# Substitutions in a minibinder against a ToxN/AbiQ family toxin

The target was a bacterial ToxN/AbiQ family toxin from a type III toxin-antitoxin system.

Target sequence: MKFYNIKDEYINYLKKYDAKVADNKKGKRPYVGVVLEIEGIKYYTPFTLPKEKHRKMKNTKDFRKINQGIYGAINFNNMIPVVDSALLLIDIDAMEDSKYQRLLQNQYKCIKADREQIQLTAKRLRDTLFKKNEQLNGNDRRIKERCCDLSLLEEVSKHYDNH

Starting binder sequence: DSYDYDNLTPEQRKRHDRLEALVDLILEDLKDIPKDPDQLAEAIAKHYYENPKEKYKKAAGELLDSPPITADEIQFVLMSSD

The predicted pose of the binder on its target:
Amino acid sequence: MKFYNIKDEYINYLKKYDAKVADNKKGKRPYVGVVLEIEGIKYYTPFTLPKEKHRKMKNTKDFRKINQGIYGAINFNNMIPVVDSALLLIDIDAMEDSKYQRLLQNQYKCIKADREQIQLTAKRLRDTLFKKNEQLNGNDRRIKERCCDLSLLEEVSKHYDNH
Amino acid sequence: DSYDYDNLTPEQRKRHDRLEALVDLILEDLKDIPKDPDQLAEAIAKHYYENPKEKYKKAAGELLDSPPITADEIQFVLMSSD
Repeated sequence: MKFYNIKDEYINYLKKYDAKVADNKKGKRPYVGVVLEIEGIKYYTPFTLPKEKHRKMKNTKDFRKINQGIYGAINFNNMIPVVDSALLLIDIDAMEDSKYQRLLQNQYKCIKADREQIQLTAKRLRDTLFKKNEQLNGNDRRIKERCCDLSLLEEVSKHYDNH
Repeated sequence: DSYDYDNLTPEQRKRHDRLEALVDLILEDLKDIPKDPDQLAEAIAKHYYENPKEKYKKAAGELLDSPPITADEIQFVLMSSD
């Protein structure tokens, strides 16, 4: 797993189909991936700056704290499939903003140590979001309502290079 | 419809920022934190209206008085990423 930015053109393409896709912050929103790969489809998840709320919130199927919230959280609710051509590798060592660089270094260490649980979370979330509505319990329905529509986004991502 | 701060109007952004400050204060006061964000948002909304405090009024300012705070707005604040 590494850190990436995603090209604005790709994010704007996905947002035409699903408004829940996170705004790209002019290409500056950081993503971690590959958190899950299924049949050649690769998933990436945005993660946050730390905020006070993160220390109080609890992990769910679609939300996972980084170092108990001290370094923010991984917003699996905004997990998306991303084609390789849309990825921009973040070179942490080459960053000029030393405060942001140190934060990313600390986040990377925690995420690397939590890799298996992050990958398991991505898998379990996708499995839940692909269930038929009749198979969802009340909590899973609420999760599905706040997450990106992964079945739709997988399909439209396959056509990005020819759009 | 997006859970994204940057899609808000300037007025909605002011309301969101005030609500975020209020949520932080209420989170310090809640005895039990529900695991589910939707339930947490409902608990925060309930706590605000049932437990008037000067620090909450100060954080809320006039922006949060019209319209009333909803659990959906609080859930958006909880699950948004910056």

All structures and changes in binding described here were predicted by computer, not measured.

Step 1. Binder Asp4 to Tyr replaced a loop residue that formed a salt bridge with target Arg29 and a hydrogen bond to the backbone of target Asp23, close to that residue's like charge. The substitution was predicted to be damaging, and the starting design remained the current lead. The variant could not be placed reliably on the target, perhaps because the salt bridge had been an anchor.

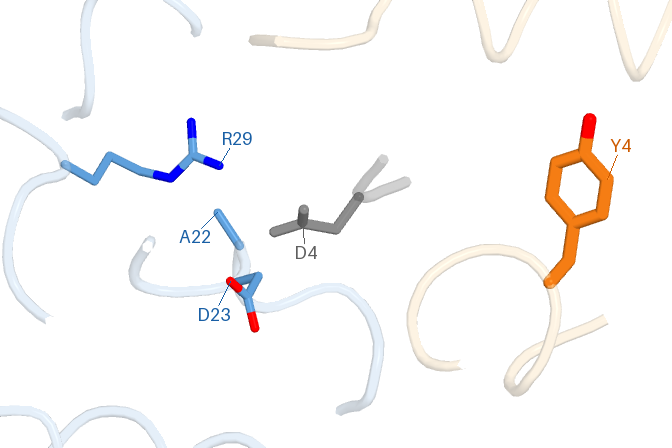
Binder Asp4 (gray) to Tyr (orange), overlaid on the earlier pose, with target Ala22, Asp23 and Arg29 (blue). Dashes in these pictures mark polar contacts in a single prediction; only those that persist from model to model count as bonds in the text.

Step 2. Three binder substitutions came together: Tyr3 to Ile, Asp24 to Glu and Leu78 to Arg. Loop residue Tyr3 had rested on target Arg146, while Asp24 in helix 1 grazed target Glu52 and Lys53. Leu78 in helix 4 lay against target Met57 and hydrogen-bonded through its backbone to target Lys53. The predicted effect was negative, and none was kept. No dependable binding geometry emerged. Arginine may suit this lysine-rich patch poorly, but its effect was not isolated.

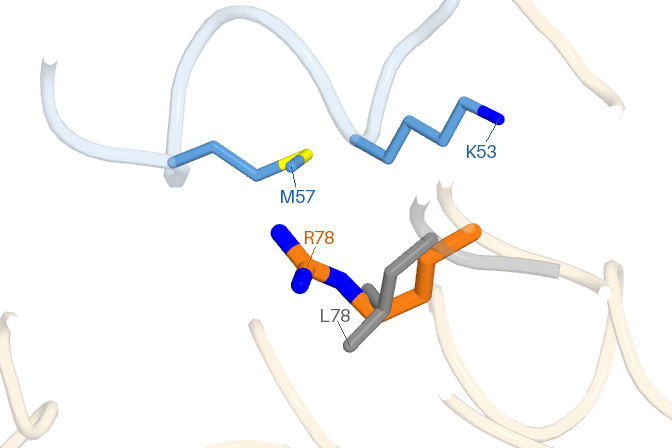
Binder Leu78 to Arg, overlaid on the earlier pose, with target Lys53 and Met57.

Step 3. Binder Met79 to Ala shortened a helix 4 residue that nestled against target Phe63, Asn77 and Arg146, with a backbone hydrogen bond to Asn75. This was predicted to be damaging, so methionine stayed. The variant's placement was uncertain, but alanine probably could not fill the space that the long, nonpolar side chain had occupied.

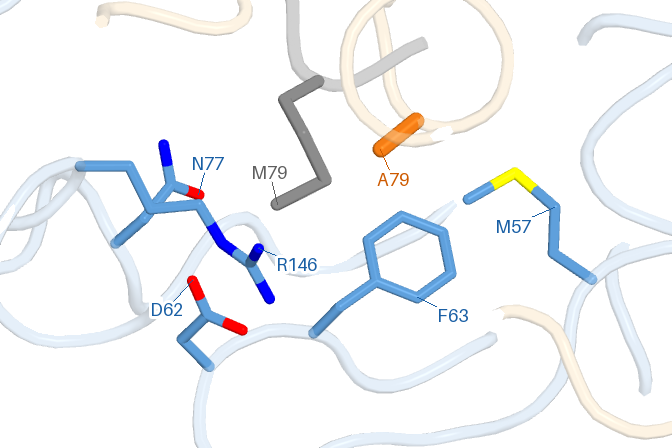
Binder Met79 to Ala, with target Phe63, Asn77 and Arg146.

Step 4. In the binder's C-terminal loop, Ser81 to Tyr altered a residue whose side chain and backbone both hydrogen-bonded to target Arg29. The predicted effect was negative, and the current lead stood. The modelled complex was too uncertain to interpret, although a bulky ring may be hard to accommodate here.

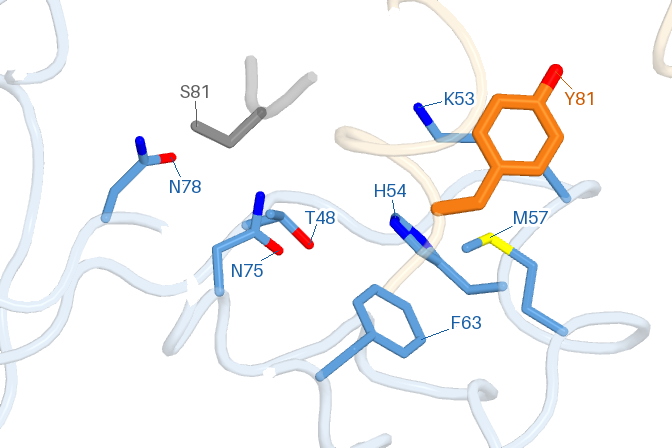
Binder Ser81 to Tyr, overlaid on the earlier pose, with target Thr48, Phe63, Asn75 and Asn78.

Step 5. Binder Asp4 to His, Asn7 to Gln and Leu78 to Tyr were combined. Asp4 had engaged target Asp23 and Arg29, its loop neighbor Asn7 had brushed target Lys15 and Asp23, and Leu78 had contacted target Lys53 and Met57. The set was predicted to be damaging and was dropped. It gave no trustworthy arrangement on the target. As in step 2, losing Leu78 was one possible cause among several.

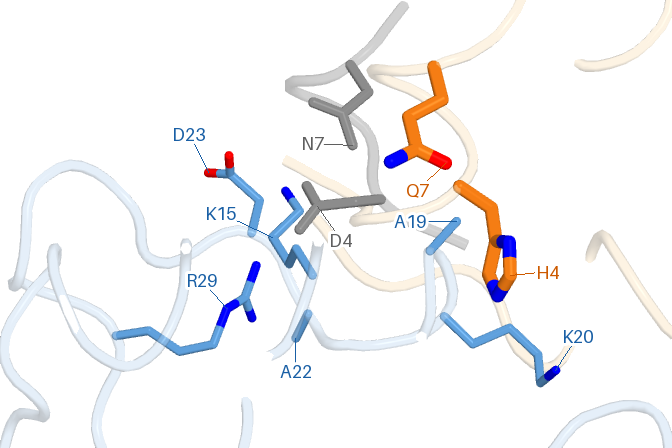
Binder Asp4 to His and Asn7 to Gln, with target Lys15, Asp23 and Arg29.

Step 6. Asp82 to Leu changed the binder's last residue, which had formed a salt bridge with target Lys51. The substitution was predicted to be advantageous, and this variant became the current lead. Leucine only skimmed target Lys25, Arg29 and Lys51. Elsewhere, binder Asp6 gained a backbone hydrogen bond to target Asp23, binder Asp4 lost its bonds to target Asp23 and Arg29, and binder Asp38 lost its salt bridge to target Arg142. These contacts did not readily explain the gain.

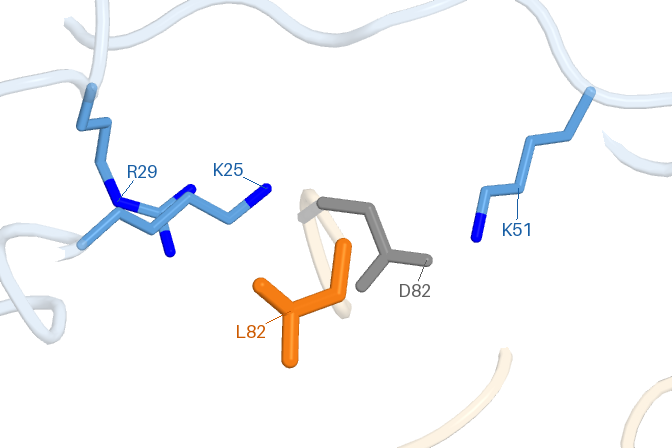
Binder Asp82 to Leu, with target Lys25, Arg29 and Lys51.

Step 7. Binder Asp4 to Tyr was tried on the current lead, where Asp4 paired with target Lys15 but still lay against the negatively charged target Asp23. The predicted effect was positive, and Tyr4 was carried forward. It settled against target Ala19 and Lys20, while binder Asp6 lost its backbone bond to Asp23. Unlike in step 1, there was no Arg29 salt bridge to give up, so relief of charge repulsion and the new packing may have outweighed the cost. The same substitution could thus rank differently in different backgrounds.

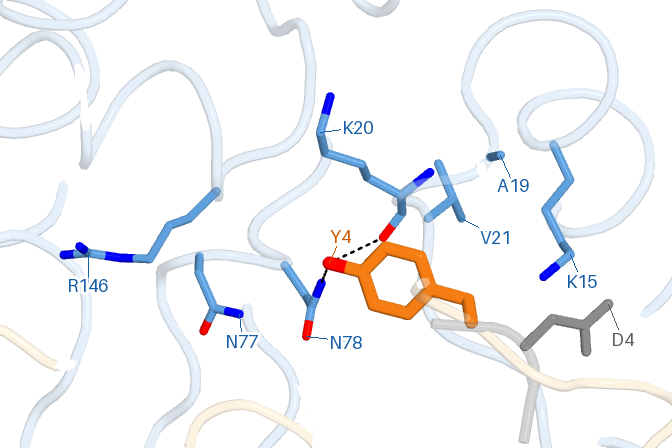
Binder Asp4 to Tyr, with target Lys15, Ala19 and Lys20.

Step 8. Binder Pro37 to His, Ser81 to Pro and Leu82 to Asp came together. Pro37 in helix 2 had leaned on target Arg146, Ser81 had hydrogen-bonded to target Arg29 and touched Thr48, and Leu82 had made glancing contact with target Lys25 and Lys51. The combination was predicted to be advantageous, and all three entered the current lead. His37 lay against target Met57, Thr60 and Phe63 and hydrogen-bonded to the Lys58 backbone. Pro81 fitted against target Arg29, Pro46, Asn75 and Asn78, with a backbone bond to Arg29. The restored Asp82 formed salt bridges with target Lys25 and Arg29 and a backbone bond to Lys51. Binder Asp38 switched its salt bridge from target Arg146 to Arg142, binder Gln75 gained a hydrogen bond to Arg146, and binder Asp36 lost its bridges to both arginines. Broader packing and a stiffer, charge-matched tail plausibly helped, though no single substitution could be credited.

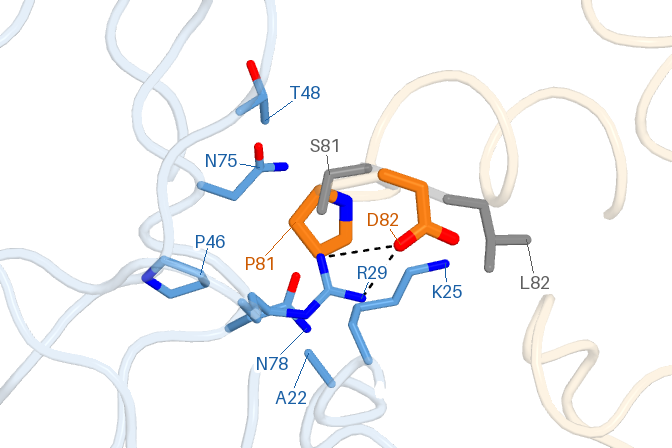
Binder Ser81 to Pro and Leu82 to Asp, with target Lys25, Arg29, Pro46, Asn75 and Asn78.

Step 9. Binder Pro81 to Gln replaced the ring seated against target Arg29, Pro46, Asn75 and Asn78. The predicted effect was strongly negative, so proline stayed. Glutamine hydrogen-bonded to target Arg29 and Asn78 and touched Pro46, Thr48 and Asn75, but binder Met79 lost a backbone bond to target Asn77. Proline's restraint on the backbone may have mattered more than added polar contacts.

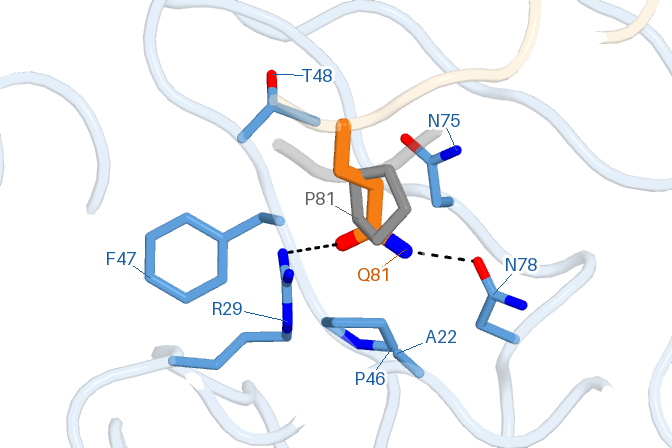
Binder Pro81 to Gln, with target Arg29, Pro46, Thr48, Asn75 and Asn78.

Step 10. Binder His37 to Tyr enlarged the ring that met target Met57, Thr60, Phe63 and the Lys58 backbone. It was predicted to be severely damaging and was not kept. Tyrosine preserved those contacts and also reached target Arg146, so the contacts alone did not account for the loss. The site may fit the smaller ring better.

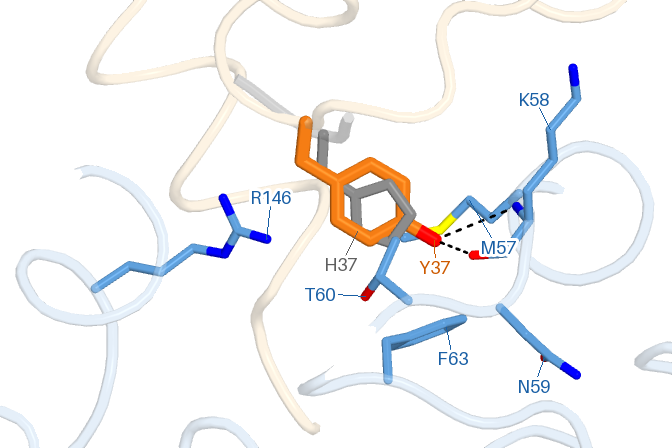
Binder His37 to Tyr, with target Met57, Lys58, Thr60, Phe63 and Arg146.

Step 11. This step combined binder Tyr4 to His, Asp6 to Arg and His37 to Phe. Tyr4 had rested on target Ala19, loop residue Asp6 had grazed target Asp23, and His37 had contacted target Met57, Lys58, Thr60 and Phe63. A large negative effect was predicted, leaving the current lead unchanged. His4 made no lasting contact, and Arg6 lay against Ala19 instead. Phe37 kept the packing and reached target Arg146, but its ring could not hydrogen-bond to Lys58. This was consistent with a preference for histidine at position 37, although the other substitutions may have contributed.

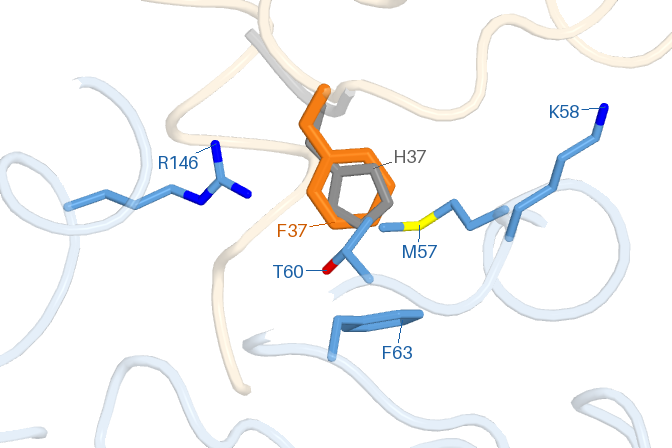
Binder His37 to Phe, with target Met57, Lys58, Thr60, Phe63 and Arg146.

Step 12. Binder Ser80 to Gly removed the side chain of a loop residue whose backbone hydrogen-bonded to target Lys53. The substitution was predicted to be highly damaging and was discarded. Glycine barely reached target Lys53 and Asn75, and binder Pro81 lost its packing against Asn75. At target Arg146, a salt bridge from binder Asp38 replaced the hydrogen bond from binder Gln75. Glycine's flexibility probably loosened the tail.

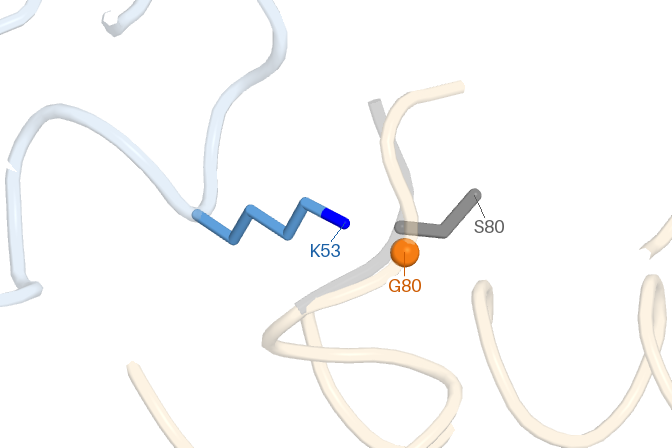
Binder Ser80 to Gly, with target Lys53.

Step 13. Binder Ser80 to Gln put a longer polar side chain on the same residue bonded to target Lys53. The predicted effect was negative, and serine was retained. Glutamine also lost the backbone bond, making only faint contact with Lys53. Since both shrinking and enlarging the residue did this, serine may support the local shape that the bond requires.

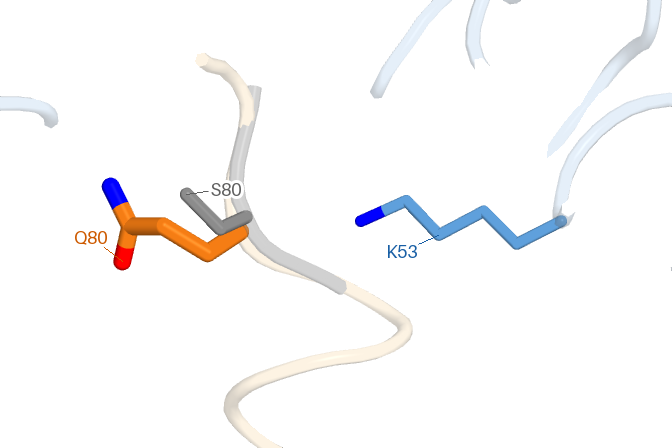
Binder Ser80 to Gln, with target Lys53.

Step 14. Binder Ile33 to Tyr changed a loop residue that lay along target Lys58 and hydrogen-bonded to it through the backbone. This was predicted to be very damaging, so isoleucine stayed. Tyrosine kept the bond but shifted its packing to target Lys56. The compact aliphatic side chain may better match the hydrocarbon stem of Lys58.

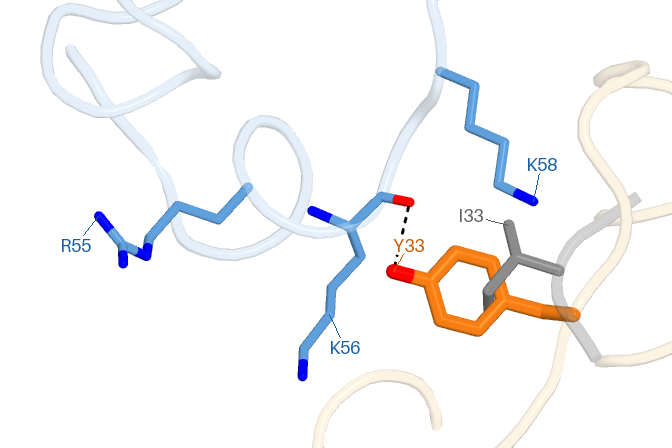
Binder Ile33 to Tyr, with target Arg55, Lys56 and Lys58.

Step 15. Binder Pro81 to Asn placed a short amide where proline had met target Arg29, Pro46, Asn75 and Asn78. The predicted effect was strongly negative, and the current lead was retained. Asparagine hydrogen-bonded to target Arg29 through both backbone and side chain and touched Thr48 and Asn75. As in step 9, binder Met79 lost its backbone bond to target Asn77, again suggesting that proline held the neighboring backbone in place.

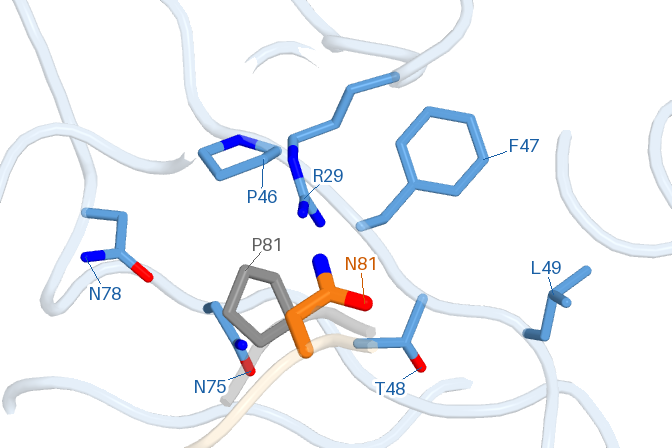
Binder Pro81 to Asn, with target Arg29, Pro46, Thr48, Asn75 and Asn78.

The best design overall came from step 8 and was predicted to bind far better than the start, with a confidently modelled interface. It carried Asp4 to Tyr, Pro37 to His and Ser81 to Pro, with position 82 back at its original aspartate.

Final binder sequence: DSYYYDNLTPEQRKRHDRLEALVDLILEDLKDIPKDHDQLAEAIAKHYYENPKEKYKKAAGELLDSPPITADEIQFVLMSPD

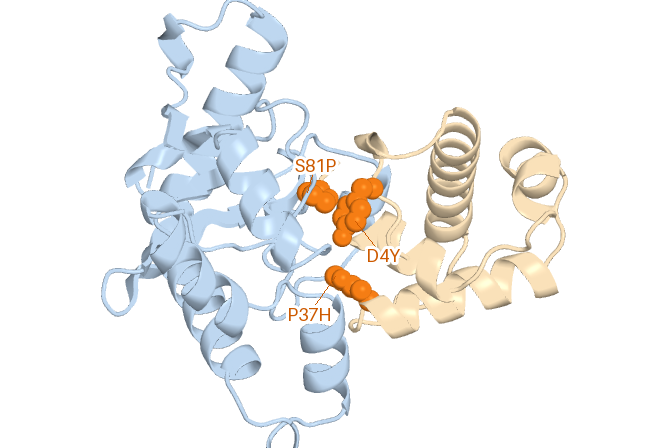
The final complex, with the target pale blue, the binder pale orange and the side chains that differ from the start as orange spheres.

Against this target, the predictions favored a well-ordered binder segment from Val77 to Asp82, making backbone hydrogen bonds to target Arg29, Lys51, Lys53, Asn75 and Asn77. Within it, they favored a long nonpolar methionine at 79, serine at 80 and rigid proline at 81, with weaker evidence for leucine at 78. Elsewhere on the binder, they preferred aliphatic isoleucine at 33, a small hydrogen-bonding histidine ring at 37, and tyrosine at 4 once that position no longer paired with target Arg29. Acidic binder residues at 20, 38 and 82 matched the target's lysines and arginines, although leucine outranked aspartate at 82 in one background. The predictions argued against larger aromatic rings at 33 and 37, truncation at 79, glycine or glutamine at 80, and bulky or flexible side chains at 81, even those offering extra hydrogen bonds.